Fitting a nanobody to a DUF2147 protein

A protein surface that mixes greasy and charged side chains poses an awkward problem: a binder has to cover the first kind without burying the second away from water and unpaired. The site here, on a DUF2147 domain-containing protein from Hyphomicrobiales, was such a surface, made of strands and loops with hydrophobic, basic and acidic residues.

The target sequence: MRIHKTSARAALFGFATLAFACTGSALAQDVSGTWLRDTGASRVRFAKCGEAMCGMLAWLKDTNGPAKVGQRIFYDMKPSGAGKWSGSAFNPEDGKTYSGTMSLSGDILTTSGCVLGGMICRSVKWSRAN

The starting nanobody, which had no reliable modelled placement on the target: QVQLQESGGGLVQAGGSLRLSCTTSGFTFDDSVLSWFRQAPGEEREFVGAIMIKKGTTDYADSVKGRFTISRDNAKNTFYLQMNSLKTEDTAVYYCAKFDPLDSDFPGDWEDYWGQGTQVTVSS

Co-folded model of the target and the binder:
Amino acid sequence: MRIHKTSARAALFGFATLAFACTGSALAQDVSGTWLRDTGASRVRFAKCGEAMCGMLAWLKDTNGPAKVGQRIFYDMKPSGAGKWSGSAFNPEDGKTYSGTMSLSGDILTTSGCVLGGMICRSVKWSRAN
Amino acid sequence: QVQLQESGGGLVQAGGSLRLSCTTSGFTFDDSVLSWFRQAPGEEREFVGAIMIKKGTTDYADSVKGRFTISRDNAKNTFYLQMNSLKTEDTAVYYCAKFDPLDSDFPGDWEDYWGQGTQVTVSS
Repeated sequence: MRIHKTSARAALFGFATLAFACTGSALAQDVSGTWLRDTGASRVRFAKCGEAMCGMLAWLKDTNGPAKVGQRIFYDMKPSGAGKWSGSAFNPEDGKTYSGTMSLSGDILTTSGCVLGGMICRSVKWSRAN
Repeated sequence: QVQLQESGGGLVQAGGSLRLSCTTSGFTFDDSVLSWFRQAPGEEREFVGAIMIKKGTTDYADSVKGRFTISRDNAKNTFYLQMNSLKTEDTAVYYCAKFDPLDSDFPGDWEDYWGQGTQVTVSS
């Protein structure tokens, strides 16, 4: 009985460590928020959409083209590894939807639209614009 | 004017083999990434495989891996789909295709070119 209580109190040290790990990943990464295209041409806002992330155009430098503010560009982006997501990407300039991926490294978000089963991808980069 | 023309389709028994050809013109063959797609009746067009011509690097859909092989003949501006161990579910119109990147502020954006297609029918 006494040893059982001592063992239970020693186990509490371990669970506190797990709690820190859990909090460390809670908002993880988190692509939520507004991102600026590295050319300056647009901003995209990522937010949760169900269990995934979706990205919508938040701002455009040129409002005379086919892209419109409020338009969804990234669809159903689900985690696919540490700092990585996969789903679909819509390009308003050609009106087509591609297999979409994105990766976050530091404050740089790289998003890609892919063809040929993912054999070739075309990527663009964004910086956090909060 | 980018042109792609498939040939070599036909009727073949299950377990058999068939080689398709795609003859190309109007672009620099050696610098291209070229691909095969197929479409069964009532289905969407499905990726089969692709080749980076300069390096000879290939990739395939899981459904054809190990049975289909893409090769090229740069002197003829032609690339091939060798189909072995054919199954009835391989029955489709086969297309060769080329995708050229376009400038865009968004991910993706390719101009795509397609051949007319060649029918492959695999009988049991």

Every structure and effect on binding below was a computed estimate, and nothing was measured. Each mutant was compared with the parent sequence, meaning the best design up to that point. Residues are numbered sequentially along each chain, not by an antibody scheme.

The first mutant, W110I in CDR3, was predicted to stabilize the complex greatly. The nanobody now took up a definite position, with Ile110 against the target's Tyr98, Val115 and Ile120 and its backbone hydrogen-bonded to Tyr98. The compact, branched side chain probably fitted a hydrophobic patch where tryptophan was too bulky. This mutant became the parent sequence.

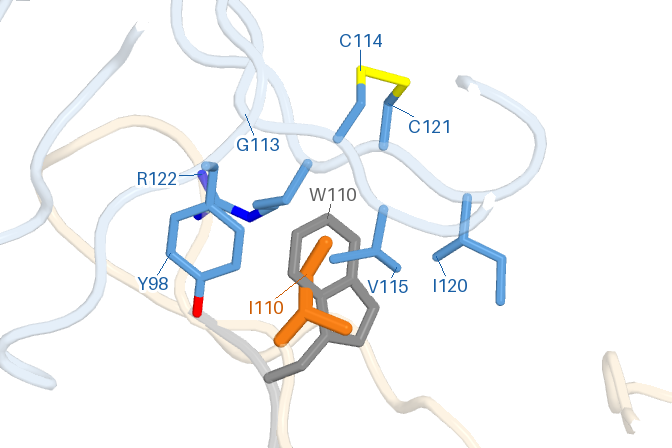
W110I, with the old side chain in gray, the new one in orange and target residues, including Tyr98, Val115 and Ile120, in blue. Here and below, any dashes link polar atoms that lie close in one sampled model; the text goes by what most predictions agree on, which may be fewer bonds.

F99L, also in CDR3, was predicted to destabilize the complex severely. Phe99 had rested on the target's Val115 and Leu116, and with leucine no dependable arrangement emerged. Hydrophobicity alone seemed insufficient without the ring's broad face.

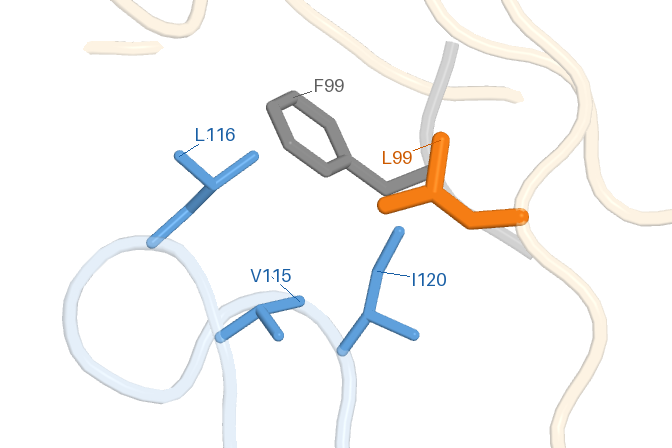
F99L beside the target's Val115, Leu116 and Ile120.

The CDR3 swap S104R brought a large predicted destabilization. Ser104 had hydrogen-bonded to the target's Asn91 and, through its backbone, to Arg37 and Arg122. The mutant could not be placed reliably, plausibly because a long, positive side chain suited neither the space nor the nearby arginines.

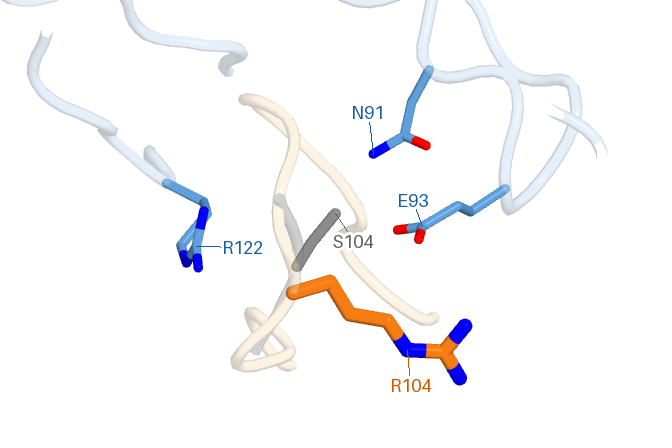
S104R near the target's Asn91, Glu93 and Arg122.

Together, P101V, D109G and E111I in CDR3 left predicted stability about the same. Val101 kept proline's contact with target Arg122 but lost Ile120, Gly109 removed a negative charge near target Glu93 and Asp94, and Ile111 grazed target Lys96 where glutamate had made no lasting contact. Gains and losses may have cancelled, and the swaps were not kept.

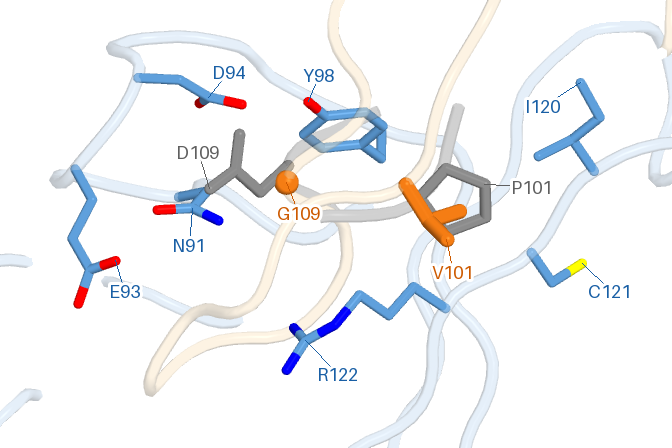
D109G and P101V with target residues including Glu93, Asp94, Ile120 and Arg122.

I110L was predicted to destabilize the complex sharply. Ile110 had nestled against the target's Tyr98, Val115 and Ile120, yet its isomer gave no convincing binding mode. The patch apparently selected for shape, perhaps for isoleucine's branch close to the backbone.

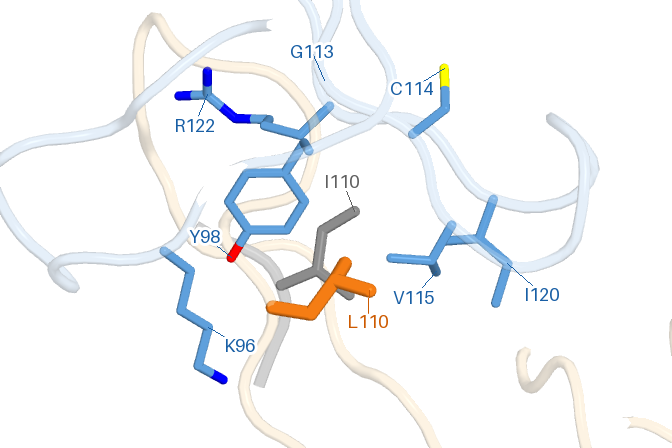
I110L laid onto the parent sequence's pose, near the target's Tyr98, Val115 and Ile120.

With F106N in CDR3, the modelled complex was strongly destabilized. Phe106 had lain across the target's Leu57, Ala67, Asn91, Pro92 and Glu93. A small, polar amide presumably could not cover that surface, and the nanobody lost its defined position.

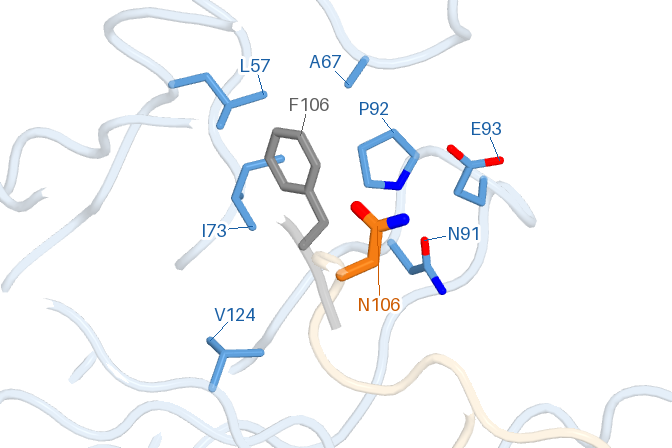
F106N among target residues including Leu57, Ala67 and Pro92.

Combining V33I in CDR1, M52Y in CDR2 and P107I in CDR3 was predicted to destabilize the complex greatly. Val33 and Met52 had both touched target Met119, while Pro107 sat against target Phe74, Thr111, Ser112 and Val124. No trustworthy placement remained. All three swaps added bulk, but none could be blamed individually.

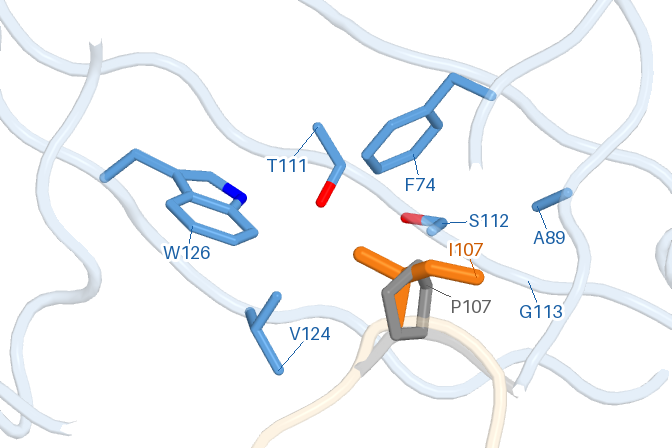
P107I with target residues including Phe74, Thr111, Ser112 and Val124.

L102V in CDR3 was predicted to stabilize the complex, and it joined the parent sequence. Leucine and valine made the same backbone hydrogen bond to target Arg122, but the binder's Gly108 now gained one to that arginine too. The benefit may have been indirect, with valine favoring a better loop shape.

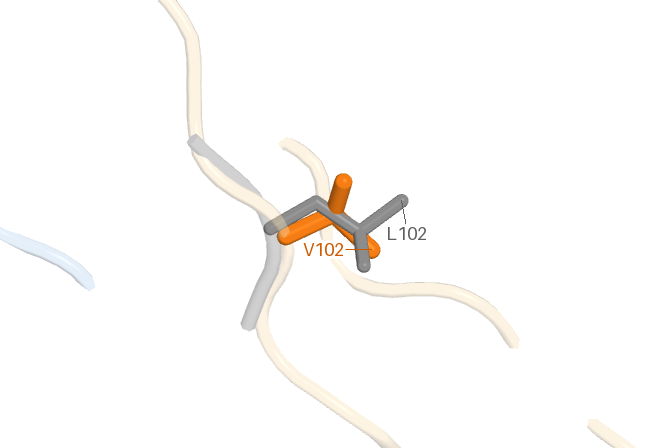
L102V, with no target residue close enough to be drawn.

On its own, D109G stabilized the predicted complex and was carried forward. Asp109 had sat near the target's acidic Glu93 and Asp94, and glycine probably relieved that repulsion while keeping the backbone bond to target Tyr98. The binder's Ser104 traded a hydrogen bond to target Arg122 for one to Glu93, and its Phe106 lost a backbone bond to target Asn91. In the earlier triple mutant, the accompanying swaps or the different parent sequence may have masked this benefit.

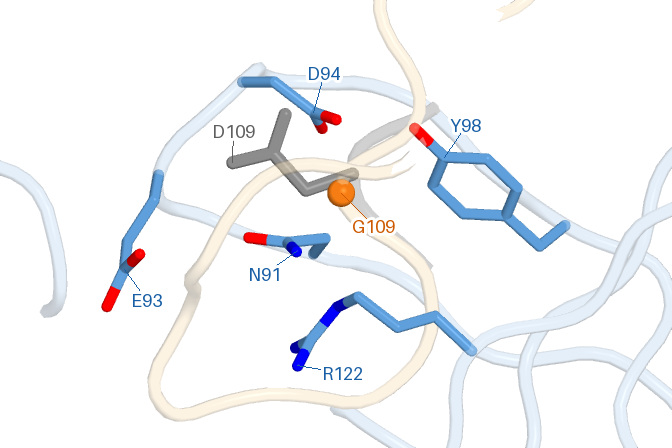
D109G near the target's Glu93, Asp94 and Tyr98.

A large destabilization was predicted for D103N, S104N and G109N together in CDR3. Asn103 lost a faint contact with target Glu93, Asn104 pressed against that glutamate, and Asn109 added contacts with target Asp94. Meanwhile, the binder's Asp105 lost its backbone bond to Glu93. Crowding at two formerly small positions was a possible cause, though the contacts did not settle it.

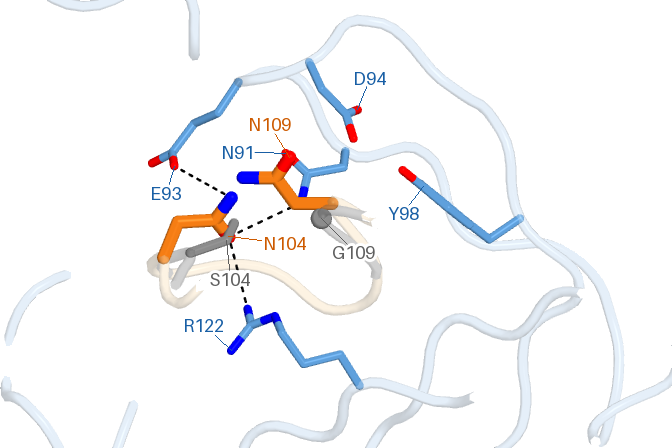
S104N and G109N beside the target's Asn91, Glu93, Asp94 and Tyr98.

D59L in CDR2, with D105N and I110P in CDR3, was predicted to destabilize the complex severely, leaving no reliable pose. Asp59 had only brushed target Met119, and Asp105 had made backbone bonds to target Arg37 and Glu93. Proline was a natural suspect, since it lacks a backbone NH and Ile110 had bonded through its backbone to target Lys96 and Tyr98, but this mutant did not isolate it.

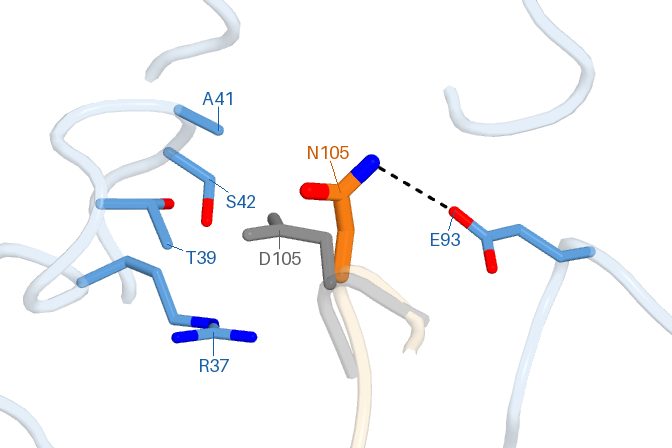
D105N near the target's Arg37, Ala41 and Glu93.

The mutant carrying V33A and L34M in CDR1 and P101A in CDR3 was predicted to destabilize the complex. Ala33 lost valine's contact with target Met119, and Ala101 lost proline's with target Ile120. Position 34 made no steady target contact either way, and the binder's Asp59 settled onto Met119. Which change mattered was unclear.

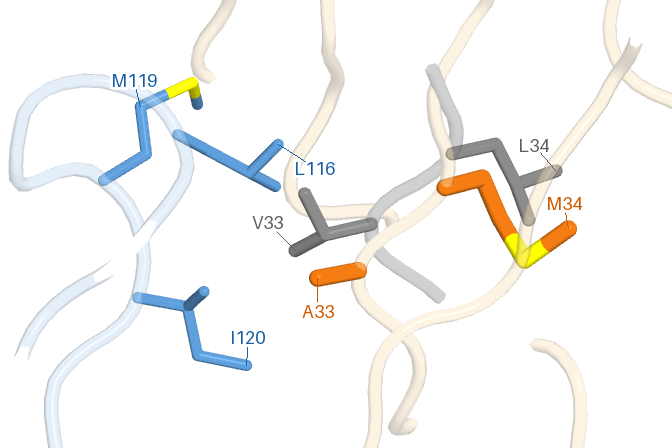
V33A and L34M with the target's Leu116, Met119 and Ile120.

F99Y made little difference to predicted stability and was not adopted. Tyrosine kept the contacts with target Val115 and Leu116 and also reached Ile120. Set beside the leucine mutant, this suggested that the aromatic ring mattered and a hydroxyl was merely tolerated.

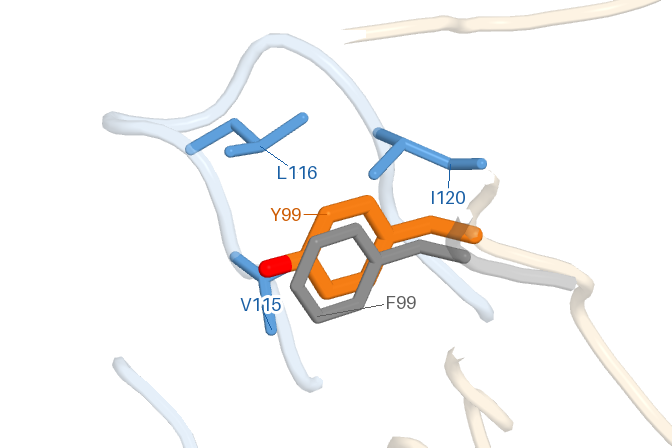
F99Y beside the target's Val115, Leu116 and Ile120.

D31N in CDR1, combined with V33A and P101A, was predicted to stabilize the complex, and all three entered the parent sequence. Asp31 had made no lasting contact, whereas Asn31 lay against target Ile120 and hydrogen-bonded to the backbone of Cys121. The alanines again gave up some packing, while the binder's Asp59 and Ile110 gained contacts with target Met119 and Cys121, respectively. Asparagine can donate a hydrogen bond where aspartate cannot, which made it a plausible contributor. However, it was never tried alone, and this mutant also lacked the L34M that had accompanied the alanines before.

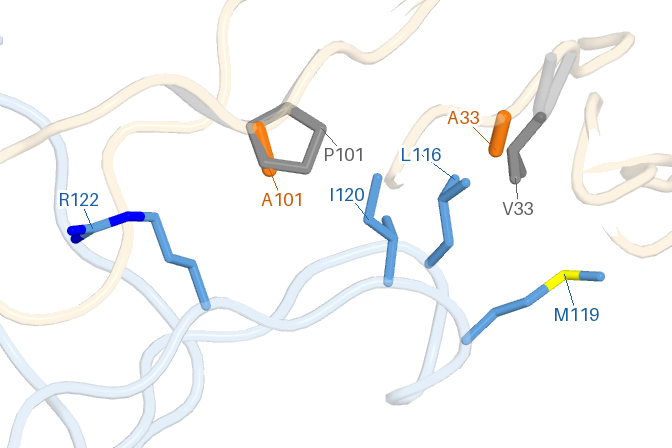
P101A and V33A near the target's Leu116, Met119, Ile120 and Arg122.

For S104E, the prediction was a destabilized complex. Glutamate kept the bonds to target Arg37, Asn91 and Arg122, but lost serine's hydrogen bond to Glu93 and placed a negative charge near both Glu93 and Asp94. Given the arginine and asparagine mutants as well, this position seemed to need something small and neutral.

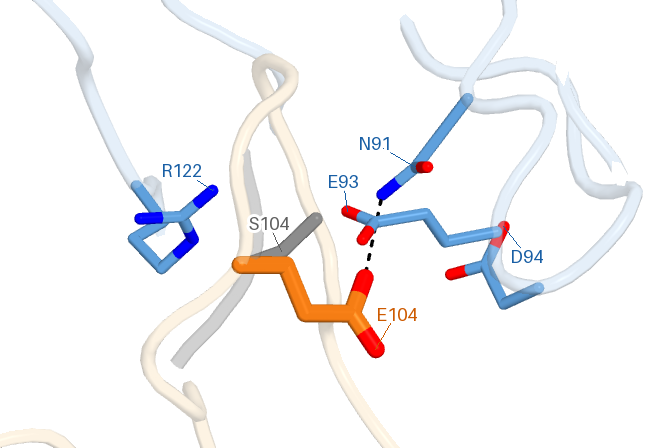
S104E with the target's Asn91, Glu93, Asp94 and Arg122.

M52V in CDR2 was predicted to destabilize the complex greatly. Methionine had packed against target Met119, which the shorter valine hardly reached, and the binder's Asn31 lost its hold on target Ile120 and Cys121. The long, flexible side chain may have helped seat the neighboring loop as well.

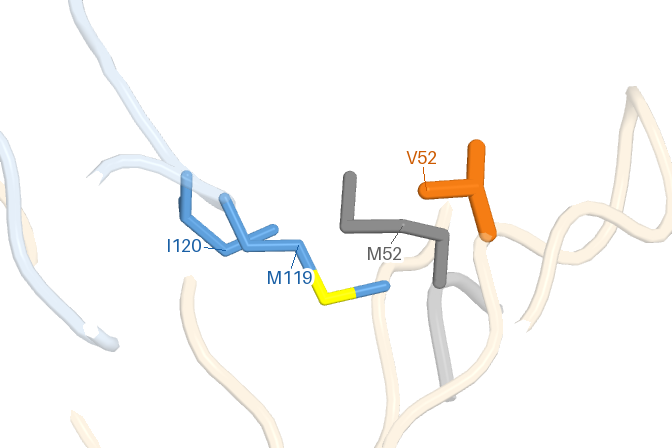
M52V beside the target's Met119 and Ile120.

The best design overall carried D31N, V33A, P101A, L102V, D109G and W110I. Its interface was modelled with confidence, and its complex was predicted to be far more stable than the starting one.

Its sequence: QVQLQESGGGLVQAGGSLRLSCTTSGFTFDNSALSWFRQAPGEEREFVGAIMIKKGTTDYADSVKGRFTISRDNAKNTFYLQMNSLKTEDTAVYYCAKFDAVDSDFPGGIEDYWGQGTQVTVSS

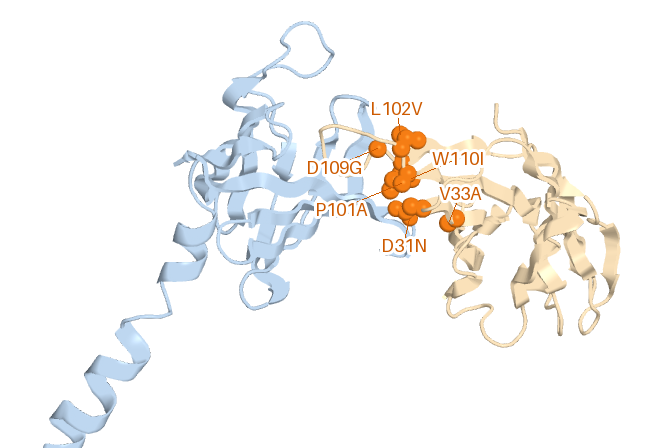
The final complex, with the target in pale blue, the binder in pale orange and side chains that differ from the start as orange spheres.

The predictions favored a binder whose CDR3 carried most of the interface with closely fitted hydrophobic side chains: isoleucine at 110 against target Tyr98, Val115 and Ile120, an aromatic ring at 99 over Val115 and Leu116, and phenylalanine at 106 beside Leu57 and Pro92. The binder's Pro107 covered target Phe74 and Val124, though it was never changed alone. Outside that loop, they favored methionine's reach at 52 toward target Met119 and, less certainly, asparagine at 31, while framework Phe37 and Phe47 met target Leu116.

The polar part of the site was met largely by backbone hydrogen bonds, and there the predictions preferred compact, uncharged binder residues: Val102, Ser104 and Gly109. They argued against bulk or charge at 104, an acid at 109 facing target Glu93 and Asp94, and treating hydrophobic residues as interchangeable at 52, 99 or 110.